# Antibody substitutions against a Coccidioides glutathione S-transferase

A lysine on one of the target's helices was the most distinctive residue of this site, meeting the starting antibody through both nonpolar packing and a salt bridge. The target was the C-terminal domain of a probable glutathione S-transferase from Coccidioides immitis, and the binder was an antibody Fv. All structures and binding changes here were predicted by computation, not observed in experiments.

Target sequence: NPVARAHVRTICNIIACDVQPVTNLKIQKKVKALDGDPTVWSRDLATQGFGAVEKLLELSAGRFCVGDEITLADVCLVPAVWAAERVGMDLARFPITKRVFEEMLKEEAVQKAHWQKQEDTPE

Starting design: VH: QVQLVQSGAEVKKPGASVKVSCKASGYTFTNYVMHWVRQAPGQGLEWMGYIFVGIGYTSYHQNFKDRVTMTRDTSISTAYMELSRLRSDDTAVYYCARESKNTTHSNAFDIWGQGTTVTVSS VL: DIVMSQSPSSLSASVGDRVTITCKSSQSIQYPGSGKNGLAWYQQKPGKSPKLLIYWASTRQSGVPDRFSGSGSGTDFTLTISSLQPEDFATYYCQQTLLDFTFGQGTKLEIK

Computed backbone of the complex, before any changes:
């Protein structure tokens, strides 16, 4: 479904291009070197990025980011949410993001027996 | 058979804490989310929060966030809910409930414990 | 919080009657990406734990008689019992499962 693929790509792009590059450790060190607070910096930018993610999820989310199947968007979302919470982002501000993140946690726990299945591998 | 068996009734004074247990049997405890729901006398059901048993992740309703702690002991398939700084309006029956994992992942609660009555009185 | 409002609060009916209980959410509980509605219905008899009847607004849980049906979408939902049996006199709760799992206040169904 091309609309679903576009949603996946857009969510991944926000995380990979708009959130992660401006909140990573290298940037945090630069903010500190300029007498800024790297935690506040990271929190503010993650909050802006997840605001955009939340608006996209209002259009695309089912059980997961895009409908009821796990996609690359969900795989990208989980570590990004963990990183954002670590710097104090209030996930409660983004309820659909929170729901999808929590659904992914349930799936990861079920699959912790070292499954070799990849997203594009046929059953 | 799948069942949830809860600890017995408790009588507490205001300001105390209560810890209710919920022992699971008949299924793989660590694969499921356990919810806690309470019901004051003559009142409806109030969701308190959940714990994902396998990894210990918790999510609490805002009304309970600063007073509730949900834990588990996977070696004995038991979930716990502790409510602190008890008040008289915490008098209720407390239920554990398993989130359904079968068909469609609806997040509905398919198995409930029998309930634990907690009475808070001076 | 998403507020769930049930109507009526109580209802008297006779064995054999068709009964309709409504549940209204303060905002849509439909999943936009799948169109499914995060709504469940429970039955609770006095002194007993709740029992799941319906999930996804309209899907019956295994073992639930087909006289129970659910319908609705978005914000407006209905539980229908097509022909009441003596064992159906209970309190019924709707629940949204989209965000924070809130319940309606309940509808008590009594024998007339």
């Amino acid at each position: 479904n091309p609309v679903a693929r576009a949603h996946v790509r857009t969510i991944c792009n926000i995380i990979a291009c708009d959130v992660q590059p401006v909140t990573n450790l290298k940037i945090q060190k630069k903010v500190k070197a300029l007498d800024g607070d790297p935690t506040v910096w990271s929190r503010d930018l993650a909050t802006q990025g997840f605001g955009a993610v939340e608006k996209l999820l209002e259009l695309s989310a089912g059980r997961f980011c895009v409908g009821d199947e796990i996609t690359l968007a969900d795989v990208c979302l989980v570590p990004a949410v963990w990183a954002a919470e670590r710097v104090g982002m209030d996930l409660a501000r983004f309820p659909i993001t929170k729901r999808v993140f929590e659904e992914m946690l349930k799936e990861e726990a079920v699959q912790k027996a070292h499954w070799q299945k990849q997203e594009d591998t046929p059953e | 058979q799948v069942q949830l068996v809860q600890s017995g009734a408790e009588v507490k004074k205001p300001g105390a804490s209560v810890k209710v247990s919920c022992k699971a049997s008949g299924y793989t405890f660590t694969n499921y989310v356990m919810h806690w729901v309470r019901q004051a006398p003559g009142q409806g059901l109030e969701w308190m929060g959940y714990i994902f048993v396998g990894i210990g992740y918790t999510s609490y309703h805002q009304n309970f966030k600063d007073r509730v702690t949900m834990t588990r002991d996977t070696s004995i398939s038991t979930a716990y809910m502790e409510l602190s700084r008890l008040r008289s309006d915490d008098t209720a029956v407390y239920y554990c409930a398993r989130e359904s994992k079968n068909t469609t992942h609806s997040n509905a609660f398919d198995i409930w414990g029998q309930g634990t009555t907690v009475t808070v009185s001076s | 919080d998403i507020v769930m409002s049930q109507s009526p609060s109580s209802l008297s009916a006779s064995v054999g009657d068709r009964v309709t209980i409504t549940c209204k959410s303060s905002q849509s509980i439909q999943y936009p990406g799948s169109g499914k509605n995060g709504l469940a219905w429970y039955q609770q008899k006095p002194g007993k734990s709740p029992k799941l009847l319906i999930y996804w607004a309209s899907t019956r849980q295994s073992g639930v008689p087909d006289r129970f049906s659910g319908s609705g979408s978005g914000t407006d939902f209905t539980l229908t019992i097509s022909s009441l049996q003596p064992e159906d006199f209970a309190t019924y709760y709707c629940q949204q499962t989209l965000l924070d799992f809130t319940f309606g206040q309940g509808t008590k169904l009594e024998i007339k």

Numbering is sequential along each chain, and antibody residues are labelled VH or VL. The lysine, target K106, lay against VH V33 and F52 and paired with VH E99. Each variant was made from the running best and compared with it.

## VL G33H

VL G33H sent computed binding sharply down. The glycine, in CDR-L1, had formed a backbone-to-backbone hydrogen bond with target A61. With histidine, the complex could not be modelled reliably, so its contacts were unknown. Such a close backbone approach may leave little room for a side chain.

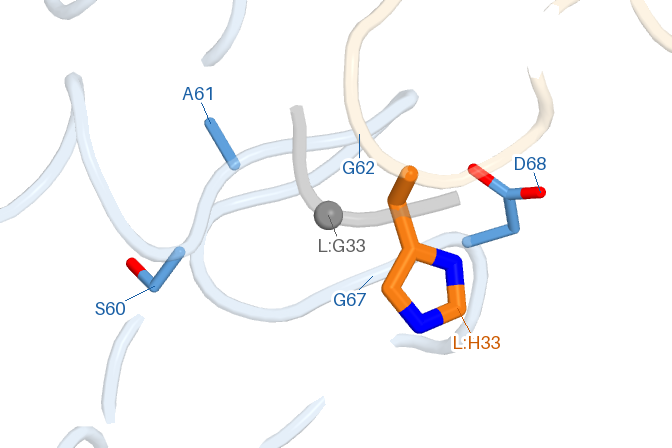
VL G33H is shown with the old residue in gray, the new in orange, and target S60, A61, G62, G67 and D68 in blue. In every panel, a dashed line is a polar contact in that particular model; the text follows the consensus of the predictions, so the two can differ.

## VL P32L and S34F

With VL P32L and S34F together, computed binding fell steeply. In CDR-L1, the proline had rested against target E58, L59 and A61, while the serine only grazed target A61, G62 and D68. No dependable pose emerged for the variant. Losing proline's rigidity or adding a bulky ring could have disturbed the loop, but the substitutions were not tested separately.

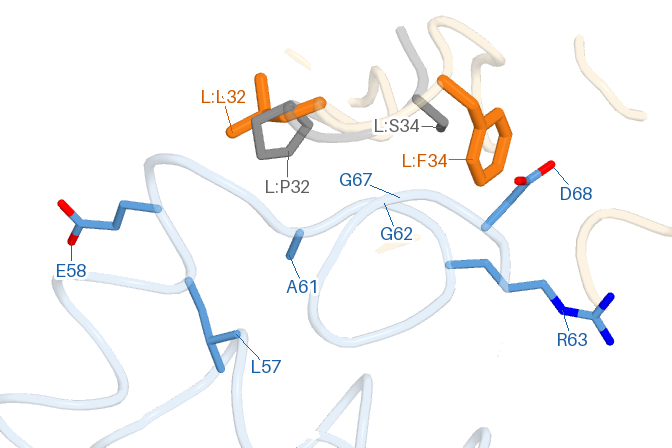
VL P32L and S34F are shown with target E58, A61, G62 and D68.

## VH N102R and H105G

Pairing VH N102R with H105G raised computed binding, and both substitutions were carried forward. In CDR-H3, the asparagine had made no lasting contact. Arginine formed salt bridges with target E103 and E107 and lay against target K106, although its charge came near the like charges of target R63 and K106. Glycine gave up the histidine's hydrogen bond and packing with target R63. The new salt bridges plausibly outweighed these costs, though glycine's flexibility may also have contributed.

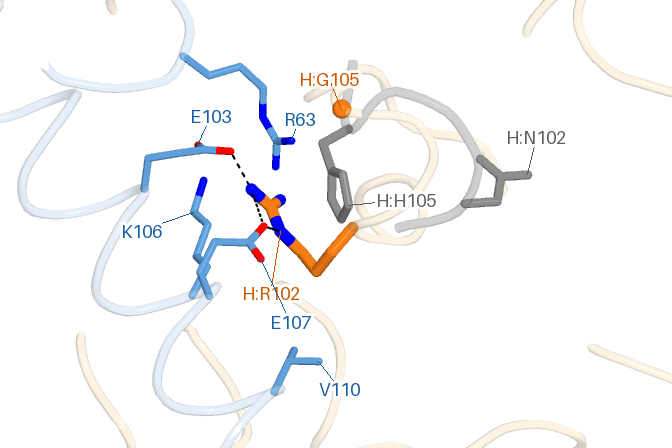
VH N102R and H105G are shown with target R63, E103, K106 and E107, with the old binder laid onto the new pose.

## VH N107W

Computed binding went down with VH N107W. Like the asparagine at this CDR-H3 position, tryptophan hydrogen-bonded to target E103, and it added packing against target E102 and K106. However, VH R102 lost its salt bridge to target E103, and VH S59 its hydrogen bond to target E102. The large ring seemed to unsettle polar contacts worth more than the gains here and in CDR-H1.

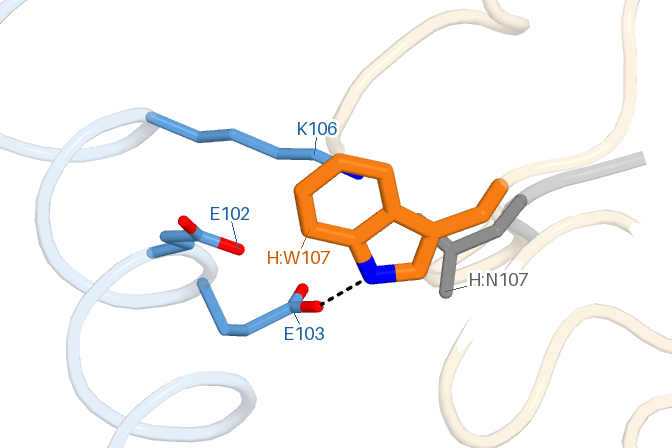
VH N107W is shown beside target E102, E103 and K106.

## VL L98F

VL L98F nudged computed binding up and joined the running best. Both residues, in CDR-L3, packed against target R99 and hydrogen-bonded to it through their backbone. The neighbouring VL L99 gained contact with target I96. That contact, or the fit of a flat ring against arginine, may explain the slight gain.

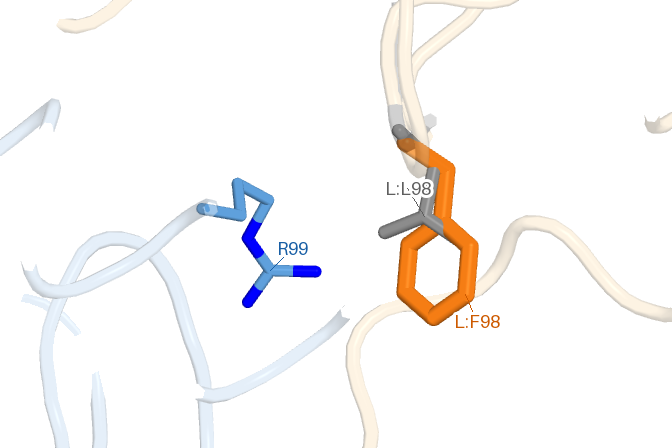
VL L98F is shown beside target R99.

## VL L99N

VL L99N lowered computed binding. Leucine had covered target P95 and I96, whereas asparagine only brushed the proline. A polar amide was probably a poor partner for this nonpolar patch. The hydrogen bond from VL S34 to target D68 also disappeared.

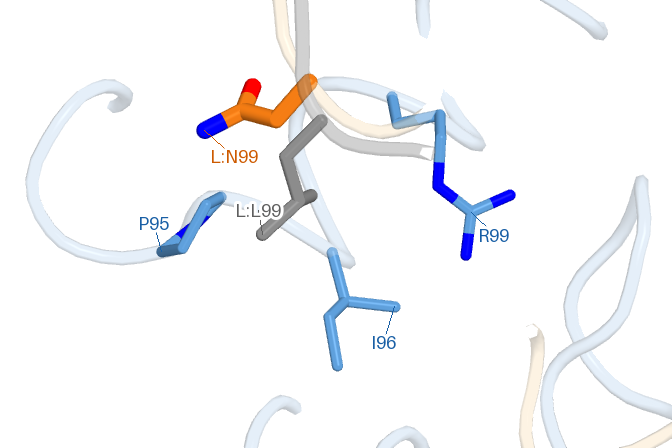
VL L99N is shown with target P95, I96 and R99.

## VH T28W and VL L99Y

When VH T28W was combined with VL L99Y, computed binding dropped. In CDR-H1, tryptophan reached target K117, where threonine had had no stable partner. Tyrosine kept leucine's contact with target P95 but lost I96, and VH F52 lost target L105 while gaining V110. A poorer fit at VL 99 would agree with the asparagine result, but either substitution could have been responsible.

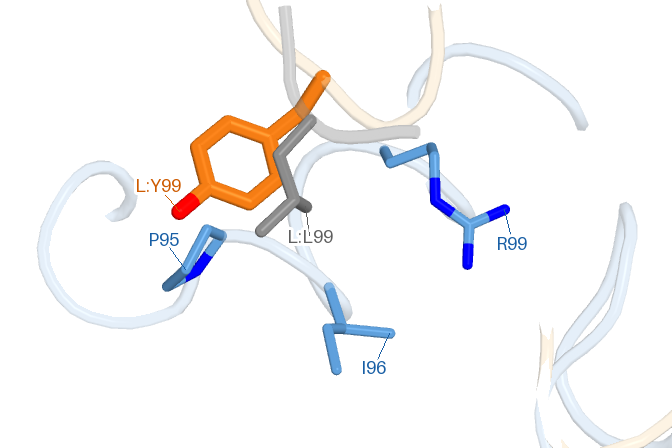
VL L99Y is shown with target P95, I96 and R99.

## VH N31V and Y50D

A large fall in computed binding followed VH N31V and Y50D. The CDR-H2 tyrosine had hydrogen-bonded to target E102 and packed against K106, while the CDR-H1 asparagine had only skimmed target V110 and A113. Neither replacement held a contact, and VH Y57 and S59 also lost their hydrogen bonds to target E102. Aspartate, short and negative near a glutamate, was the likelier cause, though it was not tested alone.

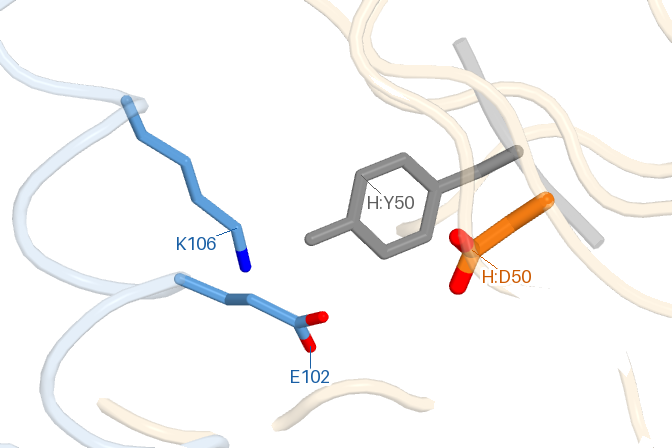
VH Y50D is shown with target E102 and K106.

## VH T28E and Y57R

VH T28E with Y57R left computed binding about level, and neither was kept. VH 28 made no persistent contact before or after. The CDR-H2 tyrosine had lain against target W82, F101, E102 and L105 and hydrogen-bonded to E102. Arginine retained the packing on target L105 and formed salt bridges with target E85 and E102, while VH R102 lost its bridge to target E103. Gains and losses apparently cancelled.

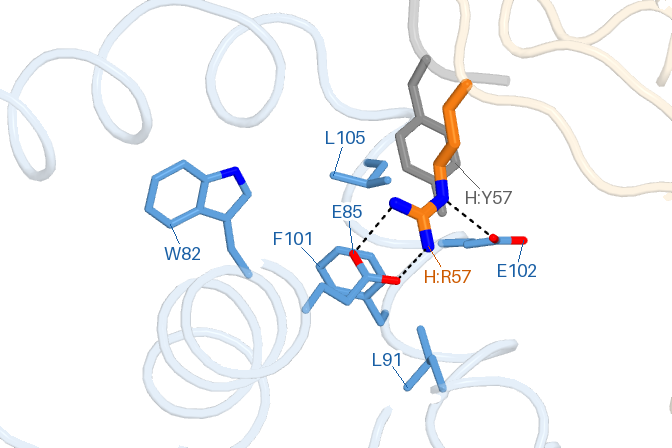
VH Y57R is shown with target W82, E85, F101, E102 and L105.

## VH Y57F

Computed binding hardly moved with VH Y57F, so tyrosine stayed. Phenylalanine packed against the same target residues but, lacking the hydroxyl, lost the hydrogen bond to target E102. This suggested that the bond added little, perhaps because VH Y50 and S59 already served that glutamate.

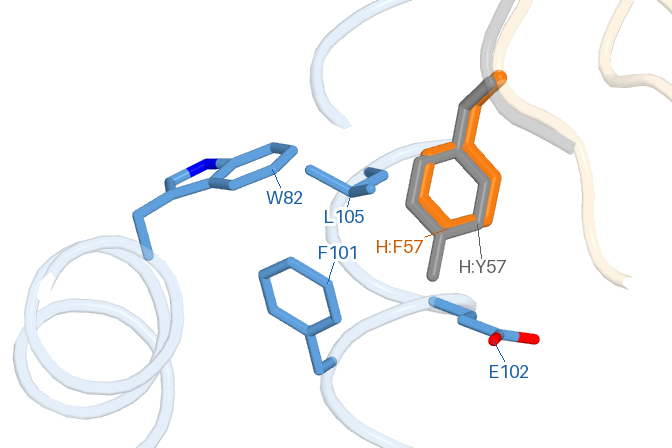
VH Y57F is shown with target W82, F101, E102 and L105.

## VH F52Q

Computed binding went up with VH F52Q, which became the running best. The CDR-H2 phenylalanine had packed against target L105, K106 and A109. Glutamine kept the leucine and lysine contacts and hydrogen-bonded to the backbone of target E102 and K106. VH R102 also gained a hydrogen bond to the backbone of target E103. The benefit could have come from these bonds or from replacing a bulky ring with a smaller side chain.

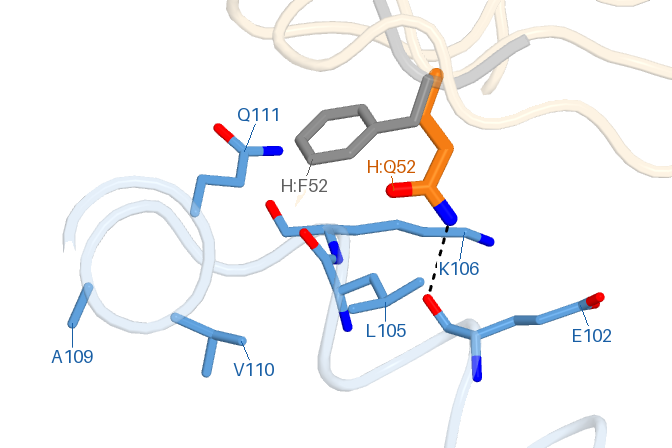
VH F52Q is shown with target E102, L105, K106 and A109.

## VL F98Q

VL F98Q made no appreciable difference to computed binding, and phenylalanine was retained. Glutamine preserved the backbone hydrogen bond to target R99 and packed against that residue. Leucine, phenylalanine and glutamine all supported this bond, which may be why the side chain mattered little.

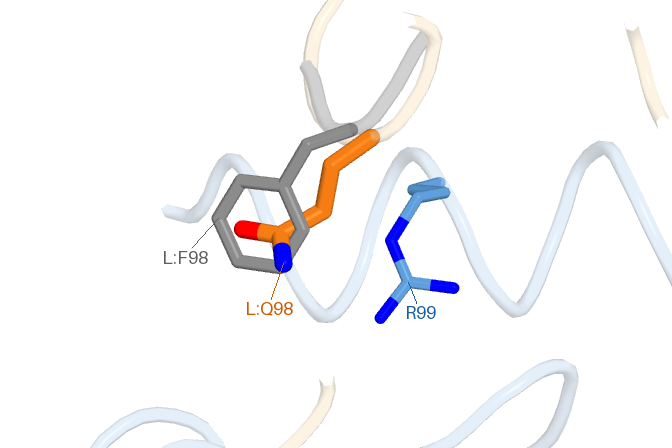
VL F98Q is shown beside target R99.

## VH Q52I and VL D100G

Together, VH Q52I and VL D100G brought computed binding up slightly, and both were kept. Isoleucine still packed against target L105 and K106 but gave up glutamine's hydrogen bonds. VH Y50 gained packing with target K106, as did VL L99 with target R99. Fit may therefore have mattered more than hydrogen bonding at VH 52. Neither residue at VL 100, in CDR-L3, engaged the target steadily, but an indirect benefit from glycine could not be excluded.

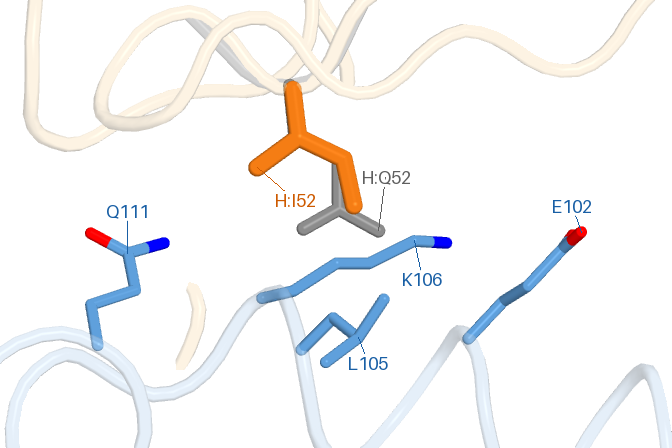
VH Q52I is shown with target E102, L105, K106 and Q111.

## VL G33R and L99N

Computed binding went far down with VL G33R and L99N. Arginine lay against target A4 and S60, but glycine's backbone bond to target A61 was gone, and VL P32 lost target E58. Asparagine scarcely reached target P95, where leucine had covered P95, I96 and R99. Both substitutions probably contributed, given the earlier single substitutions at these positions.

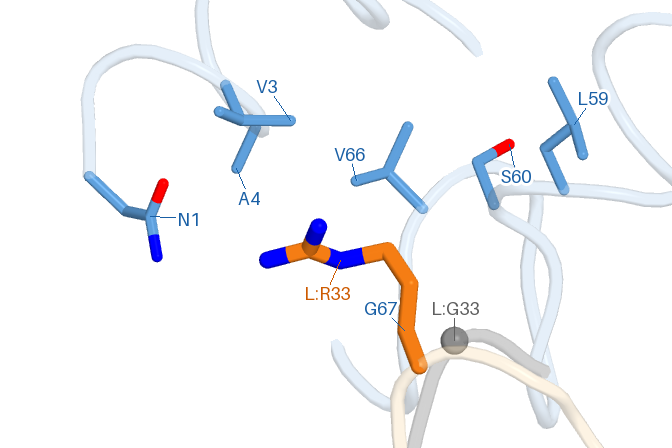
VL G33R is shown with target A4, L59, S60 and G67.

## The final design

The overall best carried VH F52I, N102R and H105G with VL L98F and D100G. Its computed binding was far above that of the start, and its interface was predicted with confidence.

Final design: VH: QVQLVQSGAEVKKPGASVKVSCKASGYTFTNYVMHWVRQAPGQGLEWMGYIIVGIGYTSYHQNFKDRVTMTRDTSISTAYMELSRLRSDDTAVYYCARESKRTTGSNAFDIWGQGTTVTVSS VL: DIVMSQSPSSLSASVGDRVTITCKSSQSIQYPGSGKNGLAWYQQKPGKSPKLLIYWASTRQSGVPDRFSGSGSGTDFTLTISSLQPEDFATYYCQQTFLGFTFGQGTKLEIK

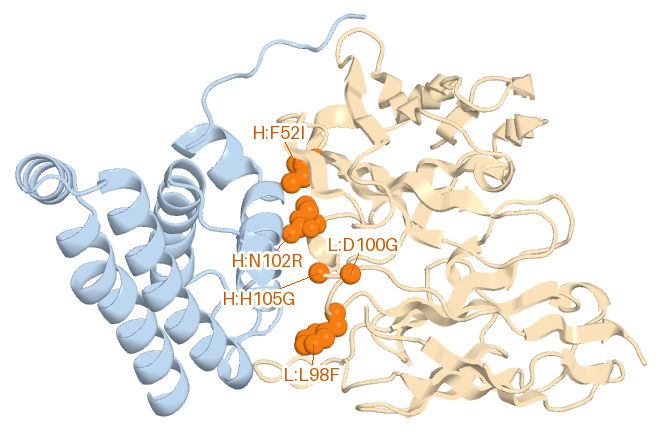
The whole final complex is shown with the target in pale blue, the binder in pale orange, and side chains that differ from the start as orange spheres.

## What this target wants from a binder

On VH, the predictions favored surrounding target K106 with packing while pairing the nearby glutamates. That meant tyrosine at VH 50 for target E102, and arginine at VH 102, tested only alongside VH G105, for target E103 and E107. VH 52 favored a medium-sized side chain such as glutamine or isoleucine. VH 57 accepted either tyrosine or phenylalanine against target F101 and L105.

On VL, they favored glycine at 33 for the backbone bond to target A61, with proline retained at VL 32, and leucine at VL 99 for target P95 and I96. VL 98 was tolerant, with phenylalanine slightly ahead of leucine.

The predictions disfavored bulky substitutions across VL 32 to 34, tryptophan at VH 107, a polar amide at VL 99 and, probably, an acid at VH 50. Added contacts did not reliably raise computed binding when they displaced existing hydrogen bonds, salt bridges or packing.